# Interface edits in a minibinder against a Mobiluncus HIRAN domain-containing protein

The target was a HIRAN domain-containing protein from Mobiluncus, possibly a single domain of it.

Target sequence: MGFMKKLGKAIEKAAKEAEKQSKQNAKQNARLEMEANPEAFTIAGASYRQSAFRQFAKESGCDRSGKRIRVKVVLMPEPDNPKDPDAIAVFTPRMQQLGYIPADMTAYIHAKIPPINRKQTWKITATAELYWWKNLYLVNIWS

Starting minibinder: QPPPPPKSEEDYYRFLEENPDYVVYKLGNFVVFLYVGDEPPDAEDRRAFDLLFYFYLFYIDPRRR

A model of the two together, with the target as the first chain:
Amino acid sequence: MGFMKKLGKAIEKAAKEAEKQSKQNAKQNARLEMEANPEAFTIAGASYRQSAFRQFAKESGCDRSGKRIRVKVVLMPEPDNPKDPDAIAVFTPRMQQLGYIPADMTAYIHAKIPPINRKQTWKITATAELYWWKNLYLVNIWS
Amino acid sequence: QPPPPPKSEEDYYRFLEENPDYVVYKLGNFVVFLYVGDEPPDAEDRRAFDLLFYFYLFYIDPRRR
């Protein structure tokens, strides 16, 4: 069969492996409490997206104790955003939006992109901390 | 015909060596995935890019810790 069938199977296999690995990471994270990373920053807009956070917390093994769980997030520049072309959205690995990079941190992230062609930067992964604080889940991205 | 998707970490790095329009690099905590071809990516380039990204995110990255 052609390229598309092989590609579909490869994606499905990768997704199954990622689910298995995510469960193993959740068990490992539950055993190891992490101190807050003082060089991290909190994403903006989490309060509007708590249903996505609840699913992410369930998948990652994050409870409401305040323990910080190491997670991966996906950063996606929004050059077509008419309100702010420098905006960078933050997603879970399953592509549910969690919020945005704070406006005062977007320049720092854009500096990680080489000057060749910023409009063709597709995706960035980063390590972050997921935790419950007072009445909502939050994510802090390590800088 | 596009190359087959990577099936291992070795295939992943071979893909990057053979396809210089797809660039991946790490700067501290951030791993950046770029398409740097001379022209905008077409639908096949975009699909290959997404496969490369998700293979890294779900297969390569968890094993490296």
């Amino acid at each position: 069969m052609g390229f598309m069938k092989k590609l579909g199977k490869a994606i499905e296999k990768a997704a199954k492996e990622a689910e298995k690995q995510s469960k193993q990471n959740a068990k490992q994270n539950a055993r190891l409490e992490m101190e807050a990373n003082p060089e991290a920053f909190t994403i903006a807009g989490a309060s509007y997206r708590q249903s996505a956070f609840r699913q992410f917390a369930k998948e990652s093994g994050c409870d409401r104790s305040g323990k910080r769980i190491r997670v991966k997030v996906v950063l996606m520049p929004e050059p077509d955003n008419p309100k702010d072309p420098d905006a960078i959205a933050v997603f879970t690995p399953r592509m549910q939006q969690l919020g945005y990079i704070p406006a005062d941190m977007t320049a720092y992230i854009h500096a990680k992109i080489p000057p060749i062609n910023r409009k063709q930067t597709w995706k960035i992964t980063a390590t972050a901390e997921l935790y419950w604080w007072k009445n909502l889940y939050l994510v802090n991205i390590w800088s | 015909q596009p190359p087959p998707p990577p099936k291992s970490e070795e295939d992943y790095y071979r893909f990057l060596e053979e396809n210089p329009d797809y660039v991946v690099y790490k700067l501290g905590n951030f791993v950046v995935f770029l398409y740097v071809g001379d022209e905008p990516p077409d639908a096949e380039d975009r699909r290959a890019f997404d496969l490369l990204f998700y293979f890294y995110l779900f297969y390569i990255d968890p094993r490296r810790r």

All structures and binding outcomes here were predicted by computation, and none was checked by experiment.

## L57F and F58M

Predicted binding was sharply reduced by L57F and F58M. In the binder's second helix, L57 had rested against target P93 and T125, and F58 against target A18 and P93. The variant could not be placed reliably, so the responsible edit remained unclear.

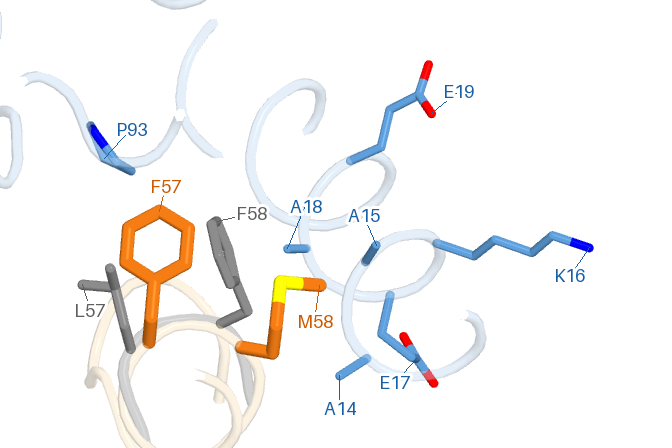
L57F and F58M are overlaid on the parent's pose near target A18 and P93, with old side chains gray, new ones orange and target residues blue. Each close-up shows one of several predicted models, with close polar atoms joined by dashes; the text counts only contacts that most of the models share.

## A43P and R63P

The calculation favored A43P with R63P, and this variant became the parent sequence. Binder position 43, in the second helix, had no lasting target contact either way. In a binder loop, R63 had also lacked one, whereas P63 lay against target V71 and K72. The pose shifted, and binder R65 no longer sat near target R70. Removing a positive charge beside these basic target residues may have helped, as may proline's rigidity.

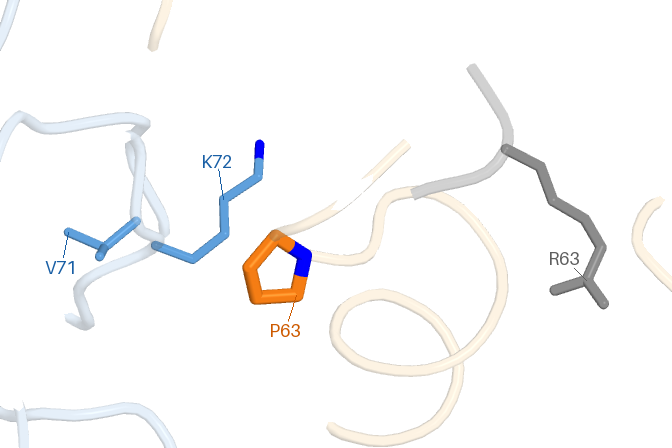
R63P is shown beside target V71 and K72, with the old binder overlaid on the new pose.

## Y54F and L57F

Y54F and L57F, both in the second helix, were predicted to be severely damaging. Binder Y54 had only grazed target P93 and M95, and no dependable pose emerged. The recurrence of L57F suggested that an aromatic ring fitted poorly between target P93 and T125, although that edit was never tested alone.

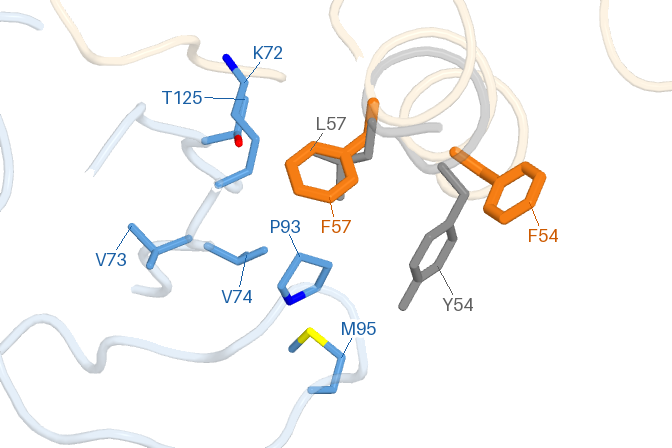
Y54F and L57F are overlaid on the parent's pose near target P93, M95 and T125.

## V32R and Y54F

The variant carrying V32R and Y54F underperformed in silico. On the binder's second strand, V32 had nestled against target I113 and I124, but R32 met target P114 instead. Binder F54 made no persistent contact. The pose moved, separating binder F30 from target I124 and breaking the salt bridge from binder D50 to target K123. A long, charged side chain probably suited the isoleucine patch poorly.

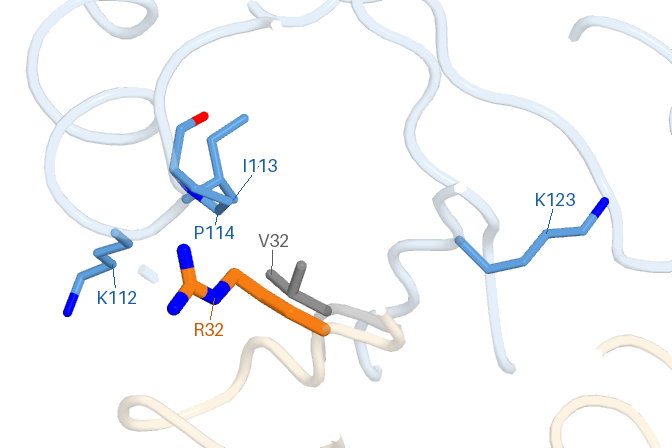
V32R is shown near target I113 and P114, with the old binder overlaid on the new pose.

## E39Q and F49E

With E39Q and F49E, the binder was predicted to bind much more weakly. Its loop residue E39 had touched target K119 and Q120 and hydrogen-bonded to target T121, and Q39 held none of these contacts. In the second helix, F49 had covered target T121, W122 and K123, while E49 merely brushed the first two. Losing either the loop's charge or the aromatic surface could have loosened this region.

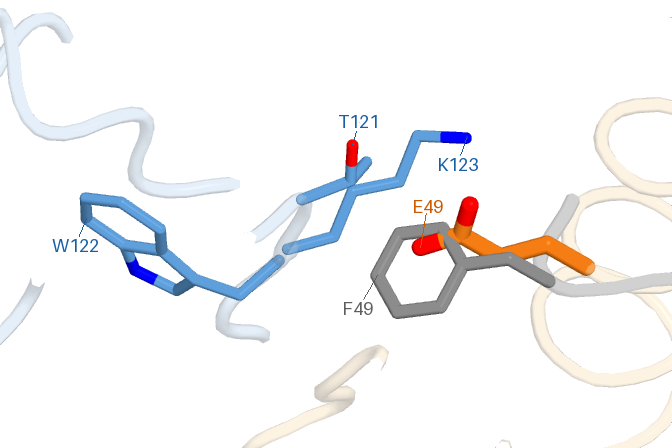
F49E is shown beside target T121, W122 and K123.

## D21N and L34A

D21N and L34A were disfavored by the calculation. Binder loop position 21 stayed clear of the target. On the second strand, L34 had reached target I116 and W122, but alanine only skimmed target T121 and W122, presumably being too short to fill the space. Binder N29 also lost its hydrogen bond to the side chain of target T127.

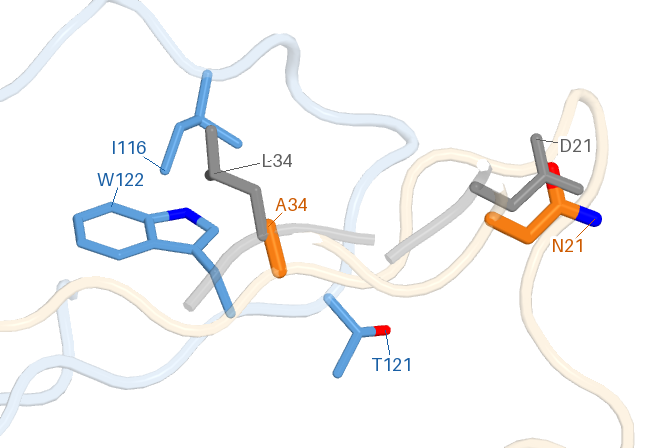
L34A and D21N are shown with target I116, T121 and W122.

## K7E and Y35W

Predicted binding was reduced by K7E with Y35W. Binder loop position 7 had no regular target contact before or after. On the second strand, W35 kept the backbone hydrogen bond to target T121 but lost the packing that Y35 had made there. In the shifted pose, binder E39 lost target K119, Q120 and its bond to the T121 backbone, which may have contributed.

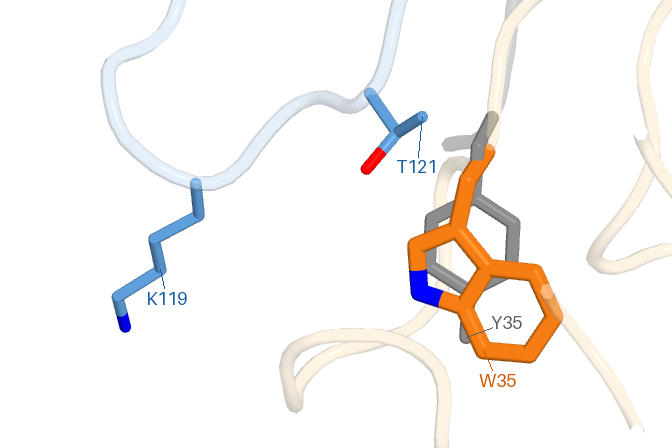
Y35W is shown near target K119 and T121.

## N29E and V32F

The N29E and V32F variant fell far below the parent sequence in silico. Binder loop residue N29 had hydrogen-bonded to the backbones of target T127 and W142. E29 lost both bonds, keeping one to the T127 side chain, plausibly because a carboxylate cannot donate hydrogen bonds as an amide can. Binder F32 added target K112 to valine's contacts, yet binder Y35 lost its backbone pairing with target T121, perhaps because the larger ring displaced the strand.

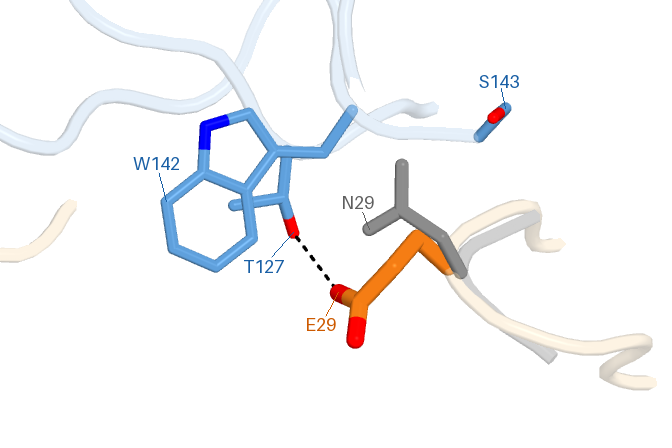
N29E is shown near target T127, W142 and S143, with the old binder overlaid on the new pose.

## L27D and Y35W

L27D with Y35W was predicted to bind more tightly, and both edits were carried forward. On the binder's first strand, D27 preserved leucine's contact with target K112 and added a salt bridge to it. Binder W35 retained the pairing and packing with target T121 and gained a backbone hydrogen bond to target Q120. Because Y35W had underperformed alongside K7E, its partner edit evidently mattered, and the new charge pair offered a plausible explanation here.

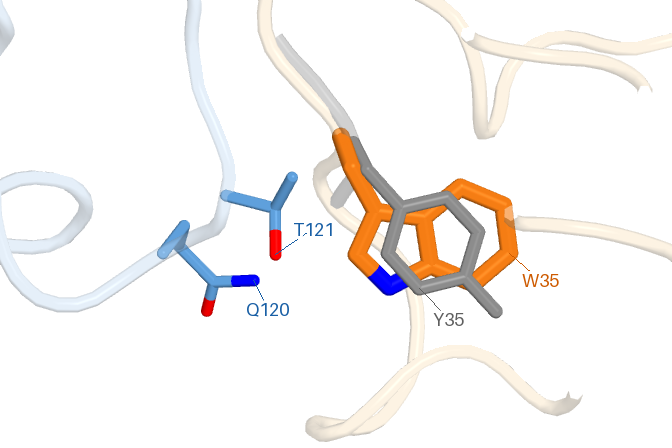
Y35W is shown beside target Q120 and T121, with the old binder overlaid on the new pose.

## L34T and R65H

The calculation disfavored L34T and R65H. The binder's terminal position 65 made no sustained contact in either form. L34 had by now settled against target N117 and Q120, whereas T34 made only glancing contacts, and neighboring binder W35 lost its pairing with target T121. Like alanine, threonine may have been too short to support this end of the strand.

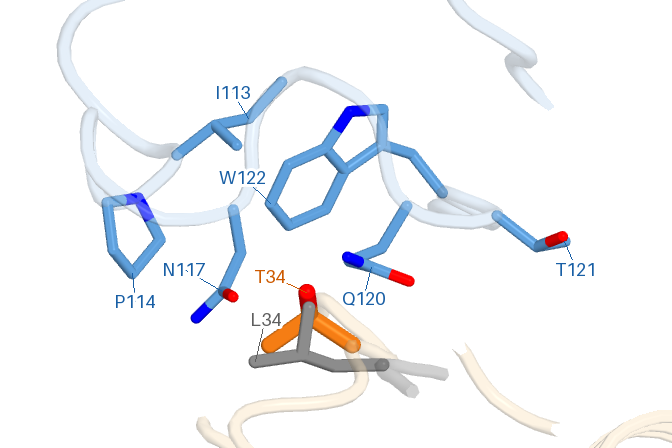
L34T is shown near target N117, Q120, T121 and W122.

## R14F and F33Q

R14F combined with F33Q was predicted to bind more weakly. Position 14, in the binder's first helix, remained off the interface. On the second strand, Q33 kept the backbone bond to target K123, but the pose shifted and binder F53 lost target T125. The contacts did not clearly explain the decline.

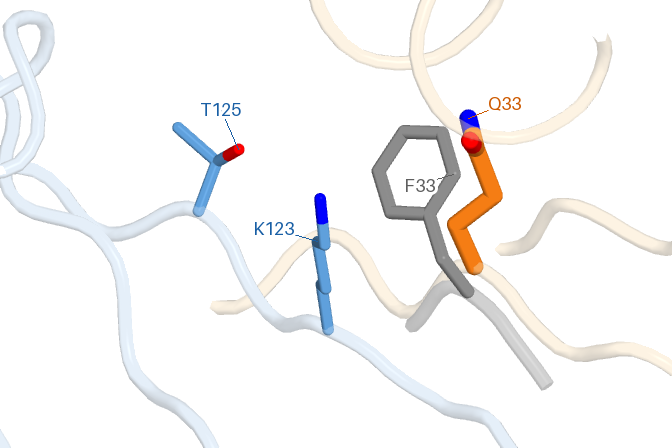
F33Q is shown beside target K123 and T125.

## P41M and F53I

Predicted binding was improved by P41M and F53I, giving a new parent sequence. In a binder loop, M41 lay against target T121, which proline had scarcely reached. In the second helix, I53 kept target K123 but gave up phenylalanine's contacts with target V74 and T125. As the pose adjusted, binder F33 came against T125. The longer methionine or the room left by isoleucine may have allowed a better fit.

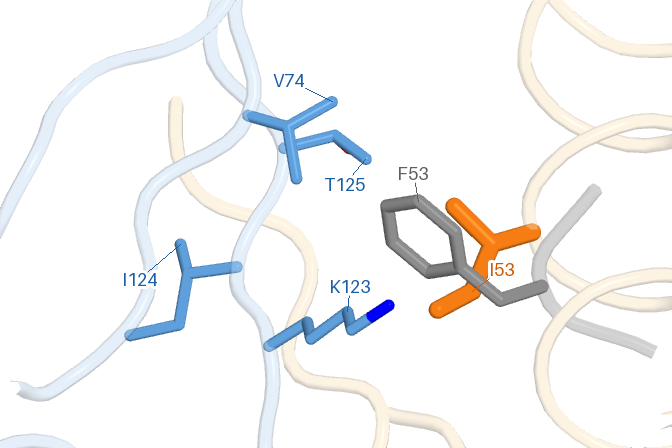
F53I is shown near target V74, K123 and T125.

## F33S and L34R

F33S and L34R, adjacent on the binder's second strand, were strongly disfavored by the calculation. S33 kept the backbone bond to target K123 but lost the ring's contact with target T125. R34 left target N117, hydrogen-bonding to target Q120 and leaning on target W122. With the pose shifted, binder V32 lost target I113. The new polar bond apparently could not compensate for two missing hydrophobic side chains.

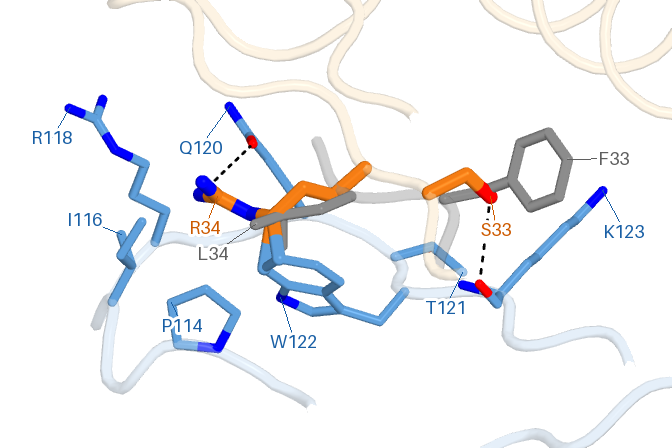
L34R and F33S are shown near target Q120, W122 and K123.

## F33H and M41Y

The pair F33H and M41Y underperformed in silico. Binder H33 preserved phenylalanine's contacts and added a hydrogen bond to target T125, but binder Y41 lost methionine's hold on target T121. The pose changed, and binder W35, G37 and E39 all parted from target Q120. This loss around the loop may have outweighed the added bond.

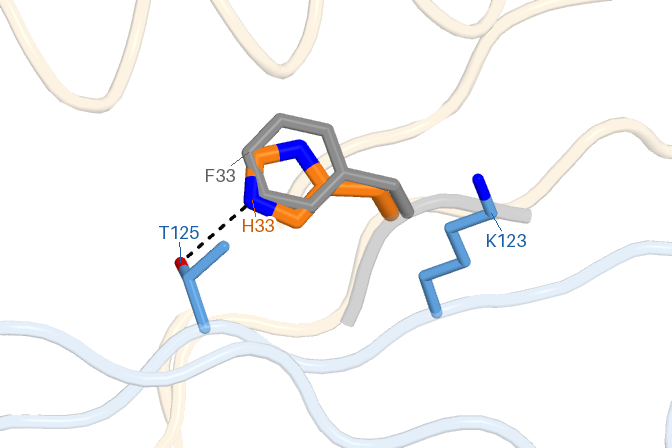
F33H is shown beside target K123 and T125, with the old binder overlaid on the new pose.

## V31Q and D61K

Predicted binding dropped steeply with V31Q and D61K, and no credible pose was obtained. Binder V31 had paired its backbone with target T125, and binder loop residue D61 had formed a salt bridge with target K72. Charge reversal could have introduced repulsion, while glutamine favors strands less than valine does.

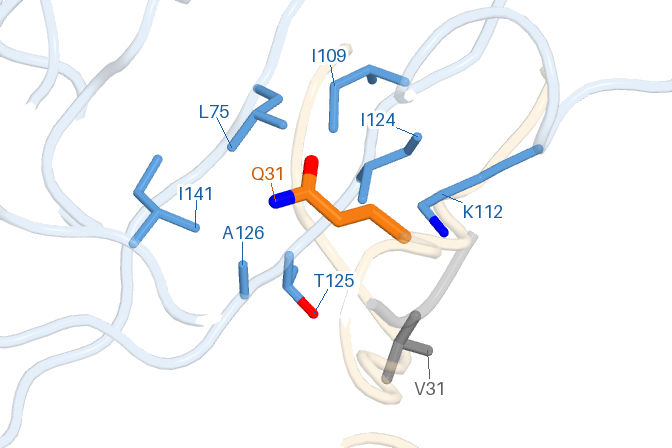
V31Q is overlaid on the parent's pose near target I124, T125 and A126.

## N29Q and F30W

N29Q with F30W was predicted to be highly damaging, leaving the binder's placement uncertain. F30, on its second strand, had filled a largely hydrophobic pocket lined by target L75, Y108, I109, K112, I124, A126, I141 and S143. Tryptophan may have been too large, or the longer glutamine may have misaligned the hydrogen bonds made by binder N29.

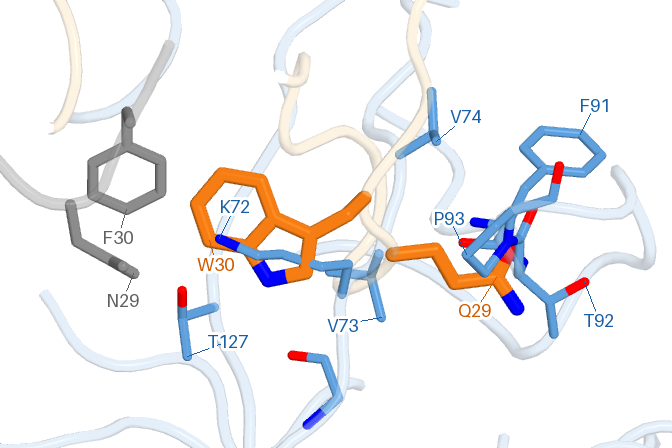
F30W and N29Q are overlaid on the parent's pose, with target V74, P93 and T127 among the residues drawn.

## The final design and the target's preferences

The best design carried L27D, Y35W, P41M, A43P, F53I and R63P. It far outperformed the starting minibinder in silico, with a confidently modelled interface.

Final sequence: QPPPPPKSEEDYYRFLEENPDYVVYKDGNFVVFLWVGDEPMDPEDRRAFDLLIYFYLFYIDPPRR

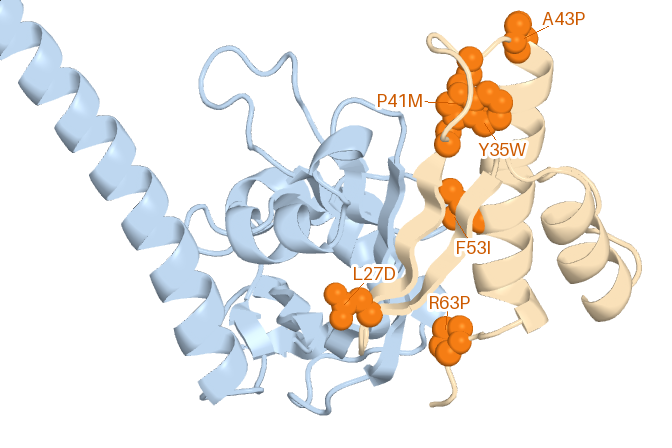
The final complex is shown with the target pale blue, the binder pale orange and the changed side chains as orange spheres.

The predictions favored a binder strand whose positions 31, 33 and 35 paired with the backbone of target T125, K123 and T121. Its preferred side chains were hydrophobic: F30 in the pocket, a compact V32 against target I113 and I124, F33 over target T125, and L34 near target N117. Just before the strand, binder N29 supplied a short amide to target T127 and W142.

Around this core, the calculation favored acidic binder residues D27, D50 and D61 opposite target K112, K123 and K72. Binder E39, M41 and F49 gathered around target T121, while L57 and F58 covered target P93, and P63 met target V71 and K72.

Disfavored variants included those with larger side chains at binder positions 29, 30, 32 or 57, small or polar ones at 33 or 34, lost hydrophobic cover at 49, or a positive charge at 61. Since edits always came in pairs, these preferences remained inferences about individual positions.